Reading an antibody Fv against a fatty-acid binding protein domain

The target is a cytosolic fatty-acid binding protein domain-containing protein from Didymodactylos carnosus, and the binder is an antibody Fv with two chains, VH and VL. Every structure and every outcome below is computed; nothing here has been measured in a laboratory.

Target: MASSRDSEVEKLKGTWDYIDGENFDDFMKELVEFNETRADGAEVKGTITFSNGRWVHKAVDKDGKVAMVERYIDEKGQQQVVMTCGKVTAKRWYKRV

Starting binder: VH: QVQLKQSGAELVRPGASVKLSCKASGYAFNFYYMNWLKKRPGQGLEWIARILPYNGKVYYNENFKDKATLTAEKSSSNVYMQLSSLTSEDSAVYFCARGDLLSFFLYEPGMDVWGTGTTVTVSS VL: DIVMTQSQKFMSTSGGDRVSITCKTSQNVGLYVAWFQQKPGQSPKLLIYSASNRYTGVSDRFTGSGSGTEFIFTISYAQSEDLADYFCHQSTQKSMTFGAGTKLELK

In silico complex, binder last:
Amino acid sequence: MASSRDSEVEKLKGTWDYIDGENFDDFMKELVEFNETRADGAEVKGTITFSNGRWVHKAVDKDGKVAMVERYIDEKGQQQVVMTCGKVTAKRWYKRV
Amino acid sequence: QVQLKQSGAELVRPGASVKLSCKASGYAFNFYYMNWLKKRPGQGLEWIARILPYNGKVYYNENFKDKATLTAEKSSSNVYMQLSSLTSEDSAVYFCARGDLLSFFLYEPGMDVWGTGTTVTVSS
Amino acid sequence: DIVMTQSQKFMSTSGGDRVSITCKTSQNVGLYVAWFQQKPGQSPKLLIYSASNRYTGVSDRFTGSGSGTEFIFTISYAQSEDLADYFCHQSTQKSMTFGAGTKLELK
């Protein structure tokens, strides 16, 4: 029997159609600054975790700025993608095809 | 639908310059990188540079710093690449391809939409 | 620059067989490898990203695996529409590089 953790990660895979999102422009403005730090060669420390049905890829630059993408399946079966950079959070959500 | 339409083929003389265009539609143009890439027969793709239309900043491959110049026009959703001092080595197909700012994060696609390509022929 | 090496320039298929293409990198690139298909006269199409994730609309006949410095792209049941160039790509930090490609041909 596959572990519940392996089964939960597998649920994020497949084909997903975009439904909608919010606050994307403000998040992208913040993310530009984060990416420009990477472009000058500064190291960004990244971690990937999975717990409580949430897959999280977190990156922290040397100044402590956080950029993060979280993915989970909600109670409607939709994939929620929560994106954070600094103090700005955006969301997108998708339905399985 | 997301599309990148590139300008038509160019036949040019050595020493001249050429300006190629890539028109984007169907997505938030300002917040995706636009990459330019070179493909010569029998060789792999070479990345030339990328521009972020939002702020106009360009990141060049060192090998193309003195060859290519990228600009973006937000009002028309166009990105341009000028190639200068053309030689036979510049004869190639040139592609534009959008790039996601989120591509550092695993499971985010990178260059997912490509233009149709523009053939540049530098005649001797 | 990170060198992407595809040791086979050409591969042949009779149709219906399994085809595997290897890409080796000169430096550790984690999982940040993508695979593209390009047919003559067409633009490249993204098939696989993040080493093993299929892009939207891509057949499950295409799979990718590997990490670090060695990556494998596999077509489980090669078909005539799969005759194309296949190349790996990495994108880390300042620049990006591509493999020279492997041309899949009909035997």
């Amino acid at each position: 029997m596959a572990s519940s953790r392996d089964s939960e990660v597998e649920k994020l895979k497949g084909t997903w159609d975009y439904i909608d999102g919010e606050n994307f422009d403000d998040f992208m403005k913040e993310l530009v600054e984060f990416n420009e730090t990477r472009a000058d060669g500064a190291e960004v420390k990244g971690t990937i975790t999975f717990s409580n049905g949430r897959w999280v890829h977190k990156a922290v630059d040397k100044d402590g700025k956080v950029a993060m993408v979280e993915r989970y399946i909600d109670e409607k079966g939709q994939q929620q993608v929560v994106m954070t950079c600094g103090k700005v959070t955006a969301k997108r959500w998708y339905k399985r095809v | 639908q997301v599309q990148l339409k590139q300008s038509g083929a160019e036949l040019v003389r050595p020493g001249a310059s050429v300006k190629l265009s890539c028109k984007a539609s169907g997505y938030a143009f300002n917040f995706y990188y636009m990459n330019w890439l070179k493909k010569r027969p029998g060789q792999g793709l070479e990345w030339i540079a990328r521009i972020l239309p939002y702020n106009g900043k360009v990141y060049y491959n060192e090998n193309f710093k003195d060859k290519a110049t990228l600009t973006a026009e937000k009002s028309s959703s166009n990105v341009y690449m000028q190639l200068s001092s053309l030689t036979s080595e510049d004869s190639a197909v040139y592609f534009c391809a959008r790039g996601d700012l989120l591509s550092f994060f695993l499971y985010e696609p990178g260059m997912d939409v490509w233009g149709t390509g523009t053939t540049v022929t530098v005649s001797s | 620059d990170i060198v992407m090496t595809q040791s086979q320039k050409f591969m042949s298929t009779s149709g219906g067989d399994r085809v595997s293409i290897t890409c080796k990198t000169s430096q550790n690139v984690g999982l940040y490898v993508a695979w593209f298909q390009q047919k003559p006269g067409q633009s490249p199409k993204l098939l696989i990203y993040s080493a093993s994730n299929r892009y939207t609309g891509v057949s499950d006949r295409f799979t990718g695996s590997g990490s670090g410095t060695e990556f494998i792209f596999t077509i489980s049941y090669a078909q005539s529409e799969d005759l194309a160039d296949y190349f790996c790509h990495q994108s880390t930090q300042k620049s990006m590089t591509f493999g020279a490609g492997t041309k899949l041909e009909l035997k």

Residues are numbered sequentially along each chain as shown. The site joins two kinds of surface. Target helices offer greasy residues (F27, M28, L31, V32, F34) beside charged ones (E36, R38, D40). Target strands add I48, W55, H57, A59, A67, M68, V69 and R71. In the starting model, CDR-H3 does most of the work: VH L101 and L102 lie against the helices, while F104, F105 and L106 reach towards the strands. CDR-H1 and CDR-H2 cover the helix around target K29 and E36. Each variant below is compared with the running best at that point.

1. What happens when VH N55, a CDR-H2 residue that hydrogen-bonds to target E36, becomes histidine (N55H)? Predicted binding is essentially unchanged, and the running best stays as it is. H55 keeps a hydrogen bond to E36 and also packs against it. Since both side chains are polar and make the same bond, the swap probably offers little that is new.

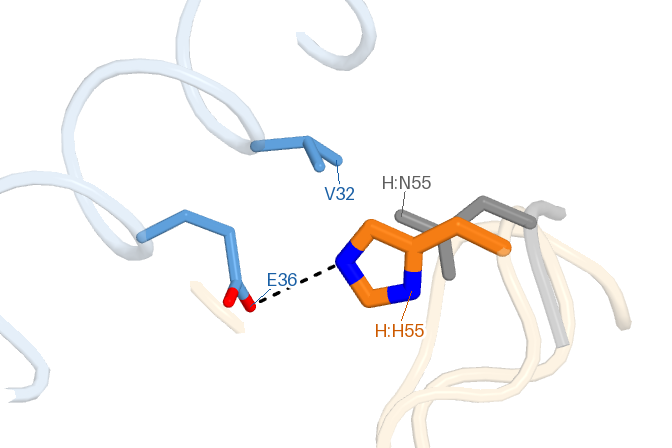
Close-up of VH N55H with target residues V32 and E36; the old side chain is gray, the new one orange and the target's residues blue. Here and below, any dashes link polar atoms that lie close in one sampled model; the text goes by what most predictions agree on, which may be fewer bonds.

2. VH Y107, in CDR-H3, packs on target W55, and its backbone hydrogen-bonds to target R71. What does leucine do there (Y107L)? The predicted effect is positive, and the mutation is carried forward. L107 packs on target L12, K13, W55 and R71, though the backbone bond to R71 is no longer seen. Elsewhere, VH F31 now packs on target V32, while VH Y33 and Y59 gain hydrogen bonds to N35 and to the backbone of E36. A compact greasy side chain seems to suit this mixed patch, but the distant gains may contribute too.

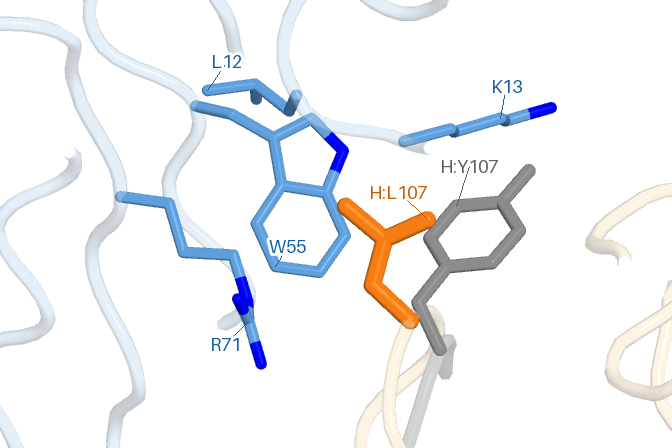
Close-up of VH Y107L with target residues L12, K13, W55 and R71.

3. Next door, VH E108 forms a salt bridge with target R71. Can tyrosine replace that charge (E108Y)? It gives a predicted gain, and Y108 joins L107 in the running best. The new ring packs on target V69 and R71 and hydrogen-bonds to R71. VH F104 and F105 also pick up packing on V44 and A59, while L107 loses W55. A likely reason is that tyrosine can address the greasy V69 and the polar R71 together, which glutamate does less well.

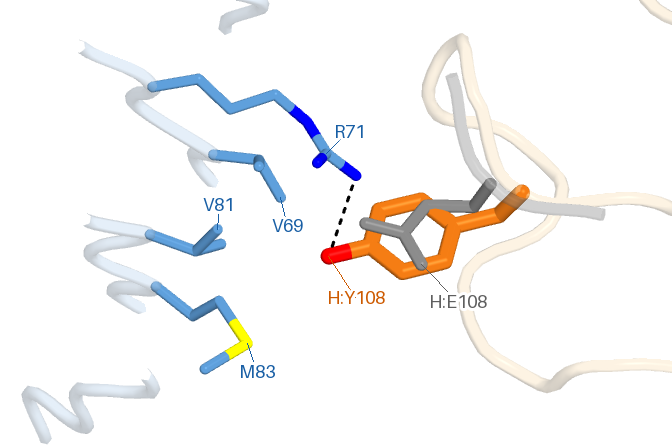
Close-up of VH E108Y with target residues V69, R71, V81 and M83.

4. VH F105 sits deep in the CDR-H3 contact, against target H57, A59, A67, M68 and V69. Does it matter if the ring gains a hydroxyl (F105Y)? Predicted binding is far weaker, so F105 stays. The modelled pose shifts: Y105 leaves those residues for F34, N35, R38 and V44, and its side chain hydrogen-bonds to the backbone of R38. The added polar group probably sits poorly in a mostly greasy pocket.

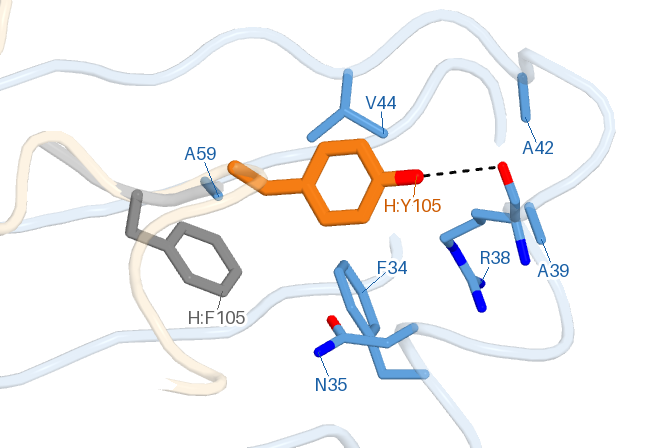
Close-up of VH F105Y, with the old binder laid onto the new pose and target residues F34, N35, R38, A39, A42, V44 and A59.

5. What if three positions change at once: VH Y59V, VH F104M and VL Q93E? Y59 packs on target E36, A39 and D40 and hydrogen-bonds to D40 and the backbone of E36; F104 packs on R38, V44 and A59; Q93, in CDR-L3, packs on R38 and hydrogen-bonds to the backbone of A42. The variant suffers a large predicted loss and is set aside. V59 keeps no steady contact with the target, M104 packs on F34 and R38 only, and E93 merely grazes R38 and V44. Valine cannot replace tyrosine's hydrogen bonds, which may be part of the cause, but the three effects cannot be separated here.

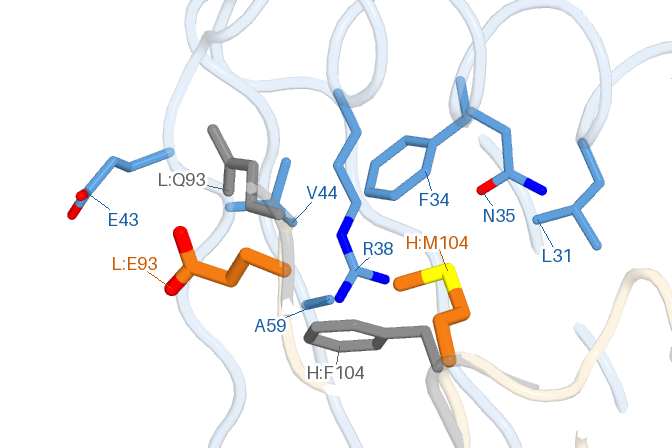
Close-up of VH F104M and VL Q93E with target residues L31, F34, N35, R38, E43, V44 and A59.

6. In CDR-L2, VL S52 makes only slight contact with target K13. Would an acidic side chain, S52D, make use of that lysine? The prediction shows no clear change, and the running best is kept. D52 does form a salt bridge with K13, as opposite charges allow, while VH F105 loses its packing on A59. The contacts do not settle why the new bridge brings no net benefit.

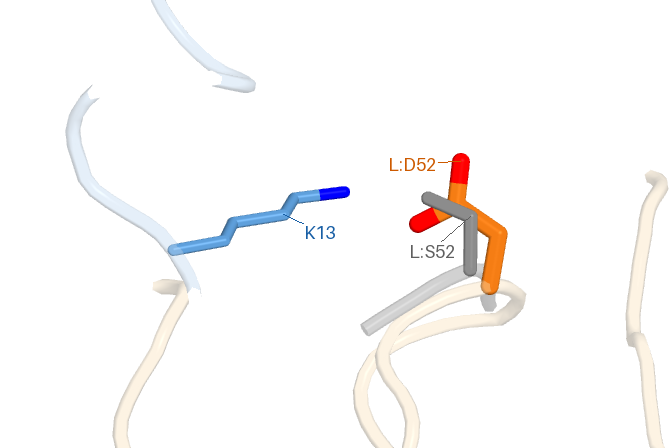
Close-up of VL S52D with target residue K13.

7. Another triple follows, all in VH: F31T, Y59R and L107Q. F31 packs on target M28, K29 and V32; Y59 has the E36, A39 and D40 contacts already described; L107 packs on L12, K13 and R71. What do they do together? Predicted binding is stronger, and all three mutations are carried forward. T31 scarcely meets M28. R59 forms salt bridges with E36 and D40, and Q107 packs on W55, H57, V69 and R71, its side chain hydrogen-bonding to the backbones of W55 and V69 and its own backbone to R71. VH R50 also gains a salt bridge with E36, and F104 reaches F34 and H57, though N55 loses its bond to E36. Glutamine's polar side chain suits exposed backbone groups, and arginine suits acidic neighbours, but this variant alone cannot say which mutation matters.

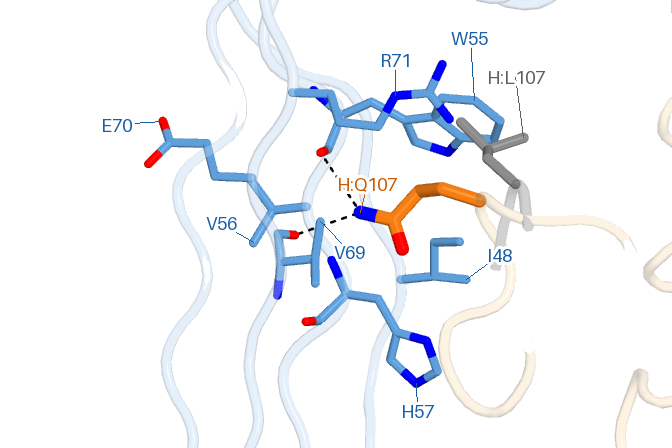
Close-up of VH L107Q, with the old binder laid onto the new pose and target residues I48, W55, V56, H57, V69, E70 and R71.

8. Now VH Y54S, VH Y108Q and VL R54Y are combined. Y54 only brushes target K29, Y108 packs on V69 and R71, and the backbone of VL R54 hydrogen-bonds to K13. How does the set fare? The predicted effect is strongly negative, and none is kept. The model does not settle on a reliable placement, so there are no new contacts to interpret. Losing the aromatic ring at 108 could be involved, but nothing here isolates it.

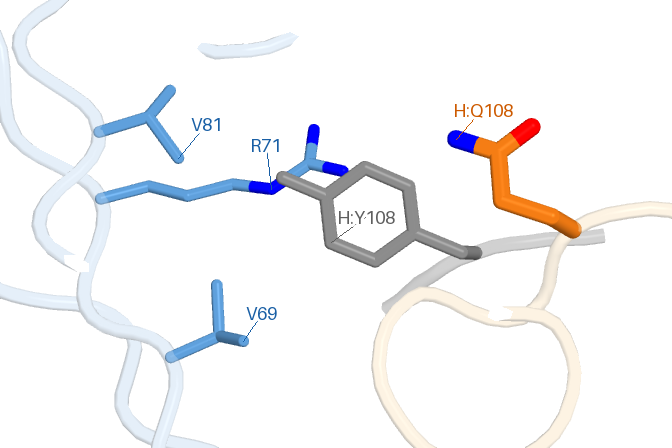
Close-up of VH Y108Q with target residues V69, R71 and V81.

9. VH R50, in CDR-H2, forms a salt bridge with target E36. Is that charge needed, or will threonine do (R50T)? Predicted binding is about level, and R50 remains in the running best. T50 has no lasting contact with the target, and the salt bridge from VH R59 to E36 disappears as well, while F105 gains packing on L31. The charge pairing at E36 therefore looks dispensable in this model, perhaps because the greasy contacts carry more of the load.

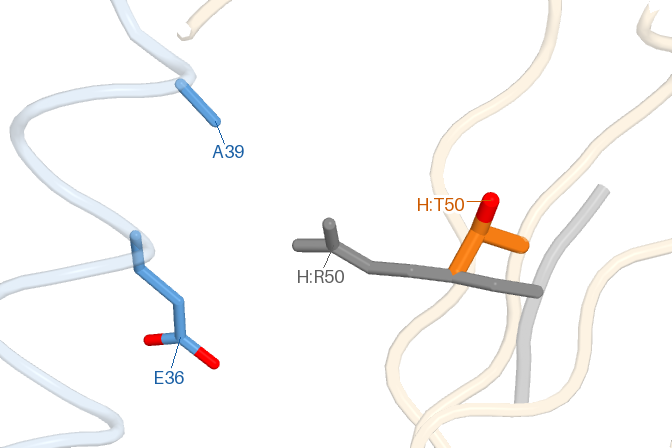
Close-up of VH R50T with target residues E36 and A39.

10. VH F104 packs on target F34, R38, V44, H57 and A59. What if it becomes glutamine, F104Q, on its own? The result is a large predicted loss, and F104 stays. Q104 keeps F34 and gains a hydrogen bond to N35, but its other packing goes. Nearby, Q107 loses its bond to the backbone of W55 and its own backbone bond to R71. One new polar bond probably cannot repay the loss of a broad aromatic surface.

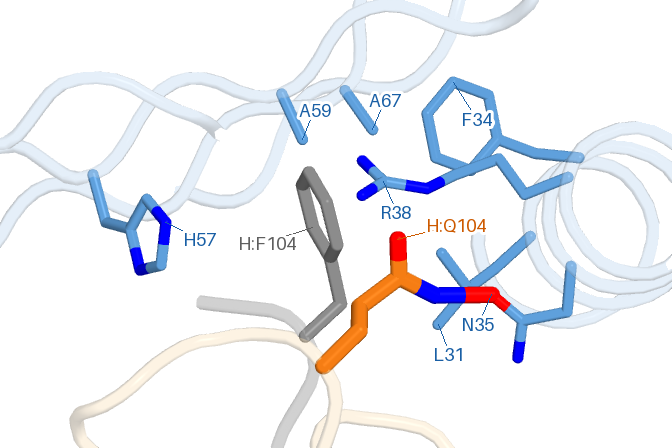
Close-up of VH F104Q with target residues L31, F34, N35, R38, H57, A59 and A67.

11. VH R59 bridges target E36 and D40 and packs on A39. What follows if it returns to tyrosine (R59Y)? The change makes no clear difference to predicted binding, so R59 is retained. Y59 hydrogen-bonds to D40 and the backbone of E36 and still packs on A39; VH N55 regains its bond to E36, while R50 loses its salt bridge there. Tyrosine and arginine can both serve these acidic residues, which suggests that arginine is not the main source of the earlier triple's gain.

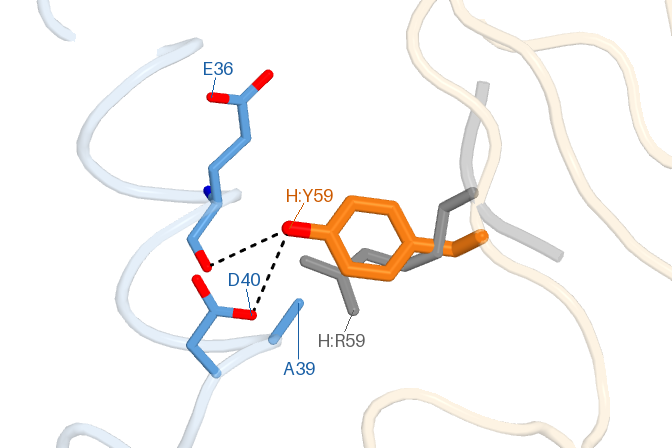
Close-up of VH R59Y with target residues E36, A39 and D40.

12. How does the design respond to VH T31Y, F104G and L106V together? T31 hardly meets target M28, F104 has the broad packing described above, and L106 packs on I48 and H57 with a backbone hydrogen bond to H57. Predicted binding is weaker, and the running best does not change. Y31 packs on M28 and K29, and V106 preserves the contacts of L106, but G104 only skims R38, E43 and H57. Glycine has no side chain to fill the space, a plausible cause, though the combination leaves it unproven.

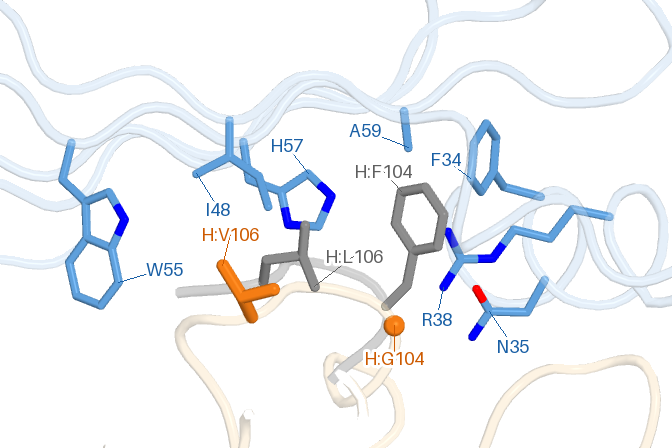
Close-up of VH F104G and L106V with target residues F34, N35, R38, I48, W55, H57 and A59.

13. If an aromatic ring at VH 108 packs on target V69 and R71, does a larger one do more (Y108W)? Predicted binding falls sharply, and Y108 is kept. W108 packs on V69 and V81 but gives up R71. Its neighbours change too: L106 loses I48 and its backbone bond to H57, and Q107 loses its bond to the backbone of W55. Tryptophan's extra bulk may be what disturbs them.

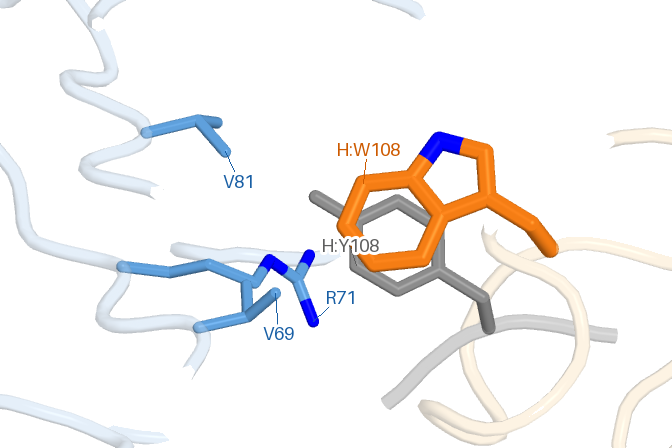
Close-up of VH Y108W with target residues V69, R71 and V81.

14. VH N55 now makes only faint contact with target V32. Could a greasy side chain, N55I, do better beside that valine? There is no meaningful predicted change, and N55 stays. I55 touches V32 just as lightly, so the side chain probably has too little contact for its character to count.

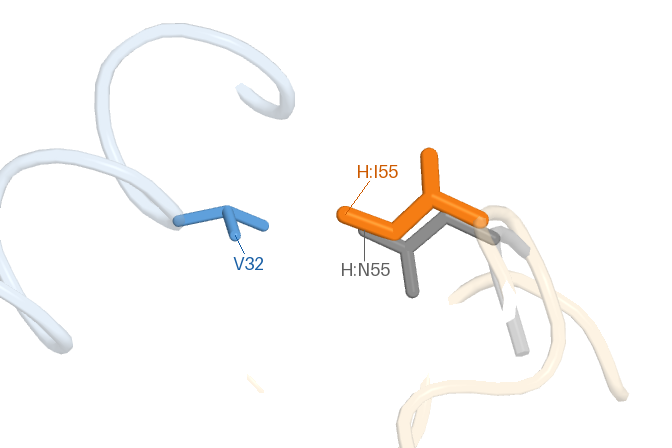
Close-up of VH N55I with target residue V32.

15. Finally, what does VH L106 contribute beyond its backbone bond to target H57? L106N tests its packing on I48 and H57. A severe predicted loss follows, and L106 is retained. N106 keeps the backbone bond and some packing on I48, but not the packing on H57; F104 and Q107 also lose H57, and Y108 loses R71. A polar amide is probably a poor match for this greasy spot.

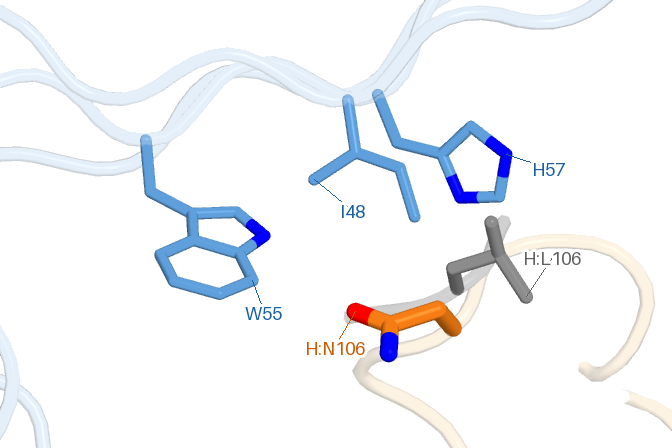
Close-up of VH L106N with target residues I48, W55 and H57.

The overall best is therefore the design reached in the seventh trial. It differs from the start by VH F31T, Y59R, Y107Q and E108Y, and its predicted binding is far stronger than the starting design's.

Final binder: VH: QVQLKQSGAELVRPGASVKLSCKASGYAFNTYYMNWLKKRPGQGLEWIARILPYNGKVRYNENFKDKATLTAEKSSSNVYMQLSSLTSEDSAVYFCARGDLLSFFLQYPGMDVWGTGTTVTVSS VL: DIVMTQSQKFMSTSGGDRVSITCKTSQNVGLYVAWFQQKPGQSPKLLIYSASNRYTGVSDRFTGSGSGTEFIFTISYAQSEDLADYFCHQSTQKSMTFGAGTKLELK

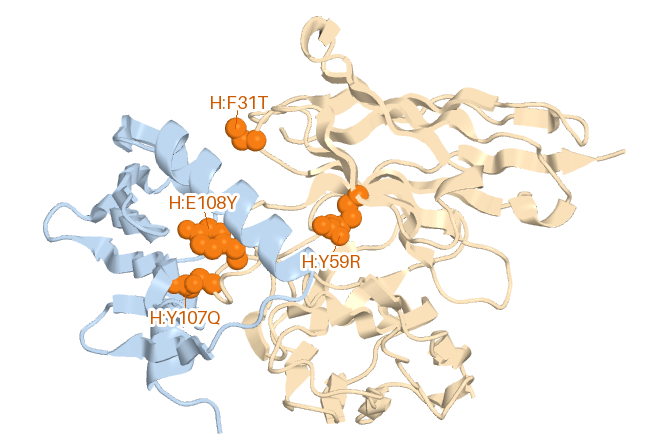
The whole final complex, with the target pale blue, the binder pale orange and the side chains that differ from the start shown as orange spheres.

What does this target want from a binder? The predictions favor a CDR-H3 that places large greasy side chains between the helices and the strands. VH 104 and 105 appear to need phenylalanine: glutamine at 104 and tyrosine at 105 each bring a large predicted loss alone. VH 106 favors leucine over asparagine; valine keeps the same contacts but is tested only in company. VH 108 favors tyrosine, which improves on glutamate and far outdoes tryptophan beside target V69 and R71. At VH 107, leucine improves on tyrosine, and glutamine does well within a triple, so its own share remains uncertain.

The edge is more forgiving. VH 59 accepts arginine or tyrosine near target E36 and D40, while valine appears only in a losing triple. VH 50 and 55 tolerate changes, and a new salt bridge from VL 52 to K13 adds nothing clear. VH L101 and L102 contact the helices in the final model but are never varied, so their importance is untested. The predictions advise against polar replacements at VH 104 to 106 and extra bulk at 108, and against counting on a new surface charge pair to improve binding by itself.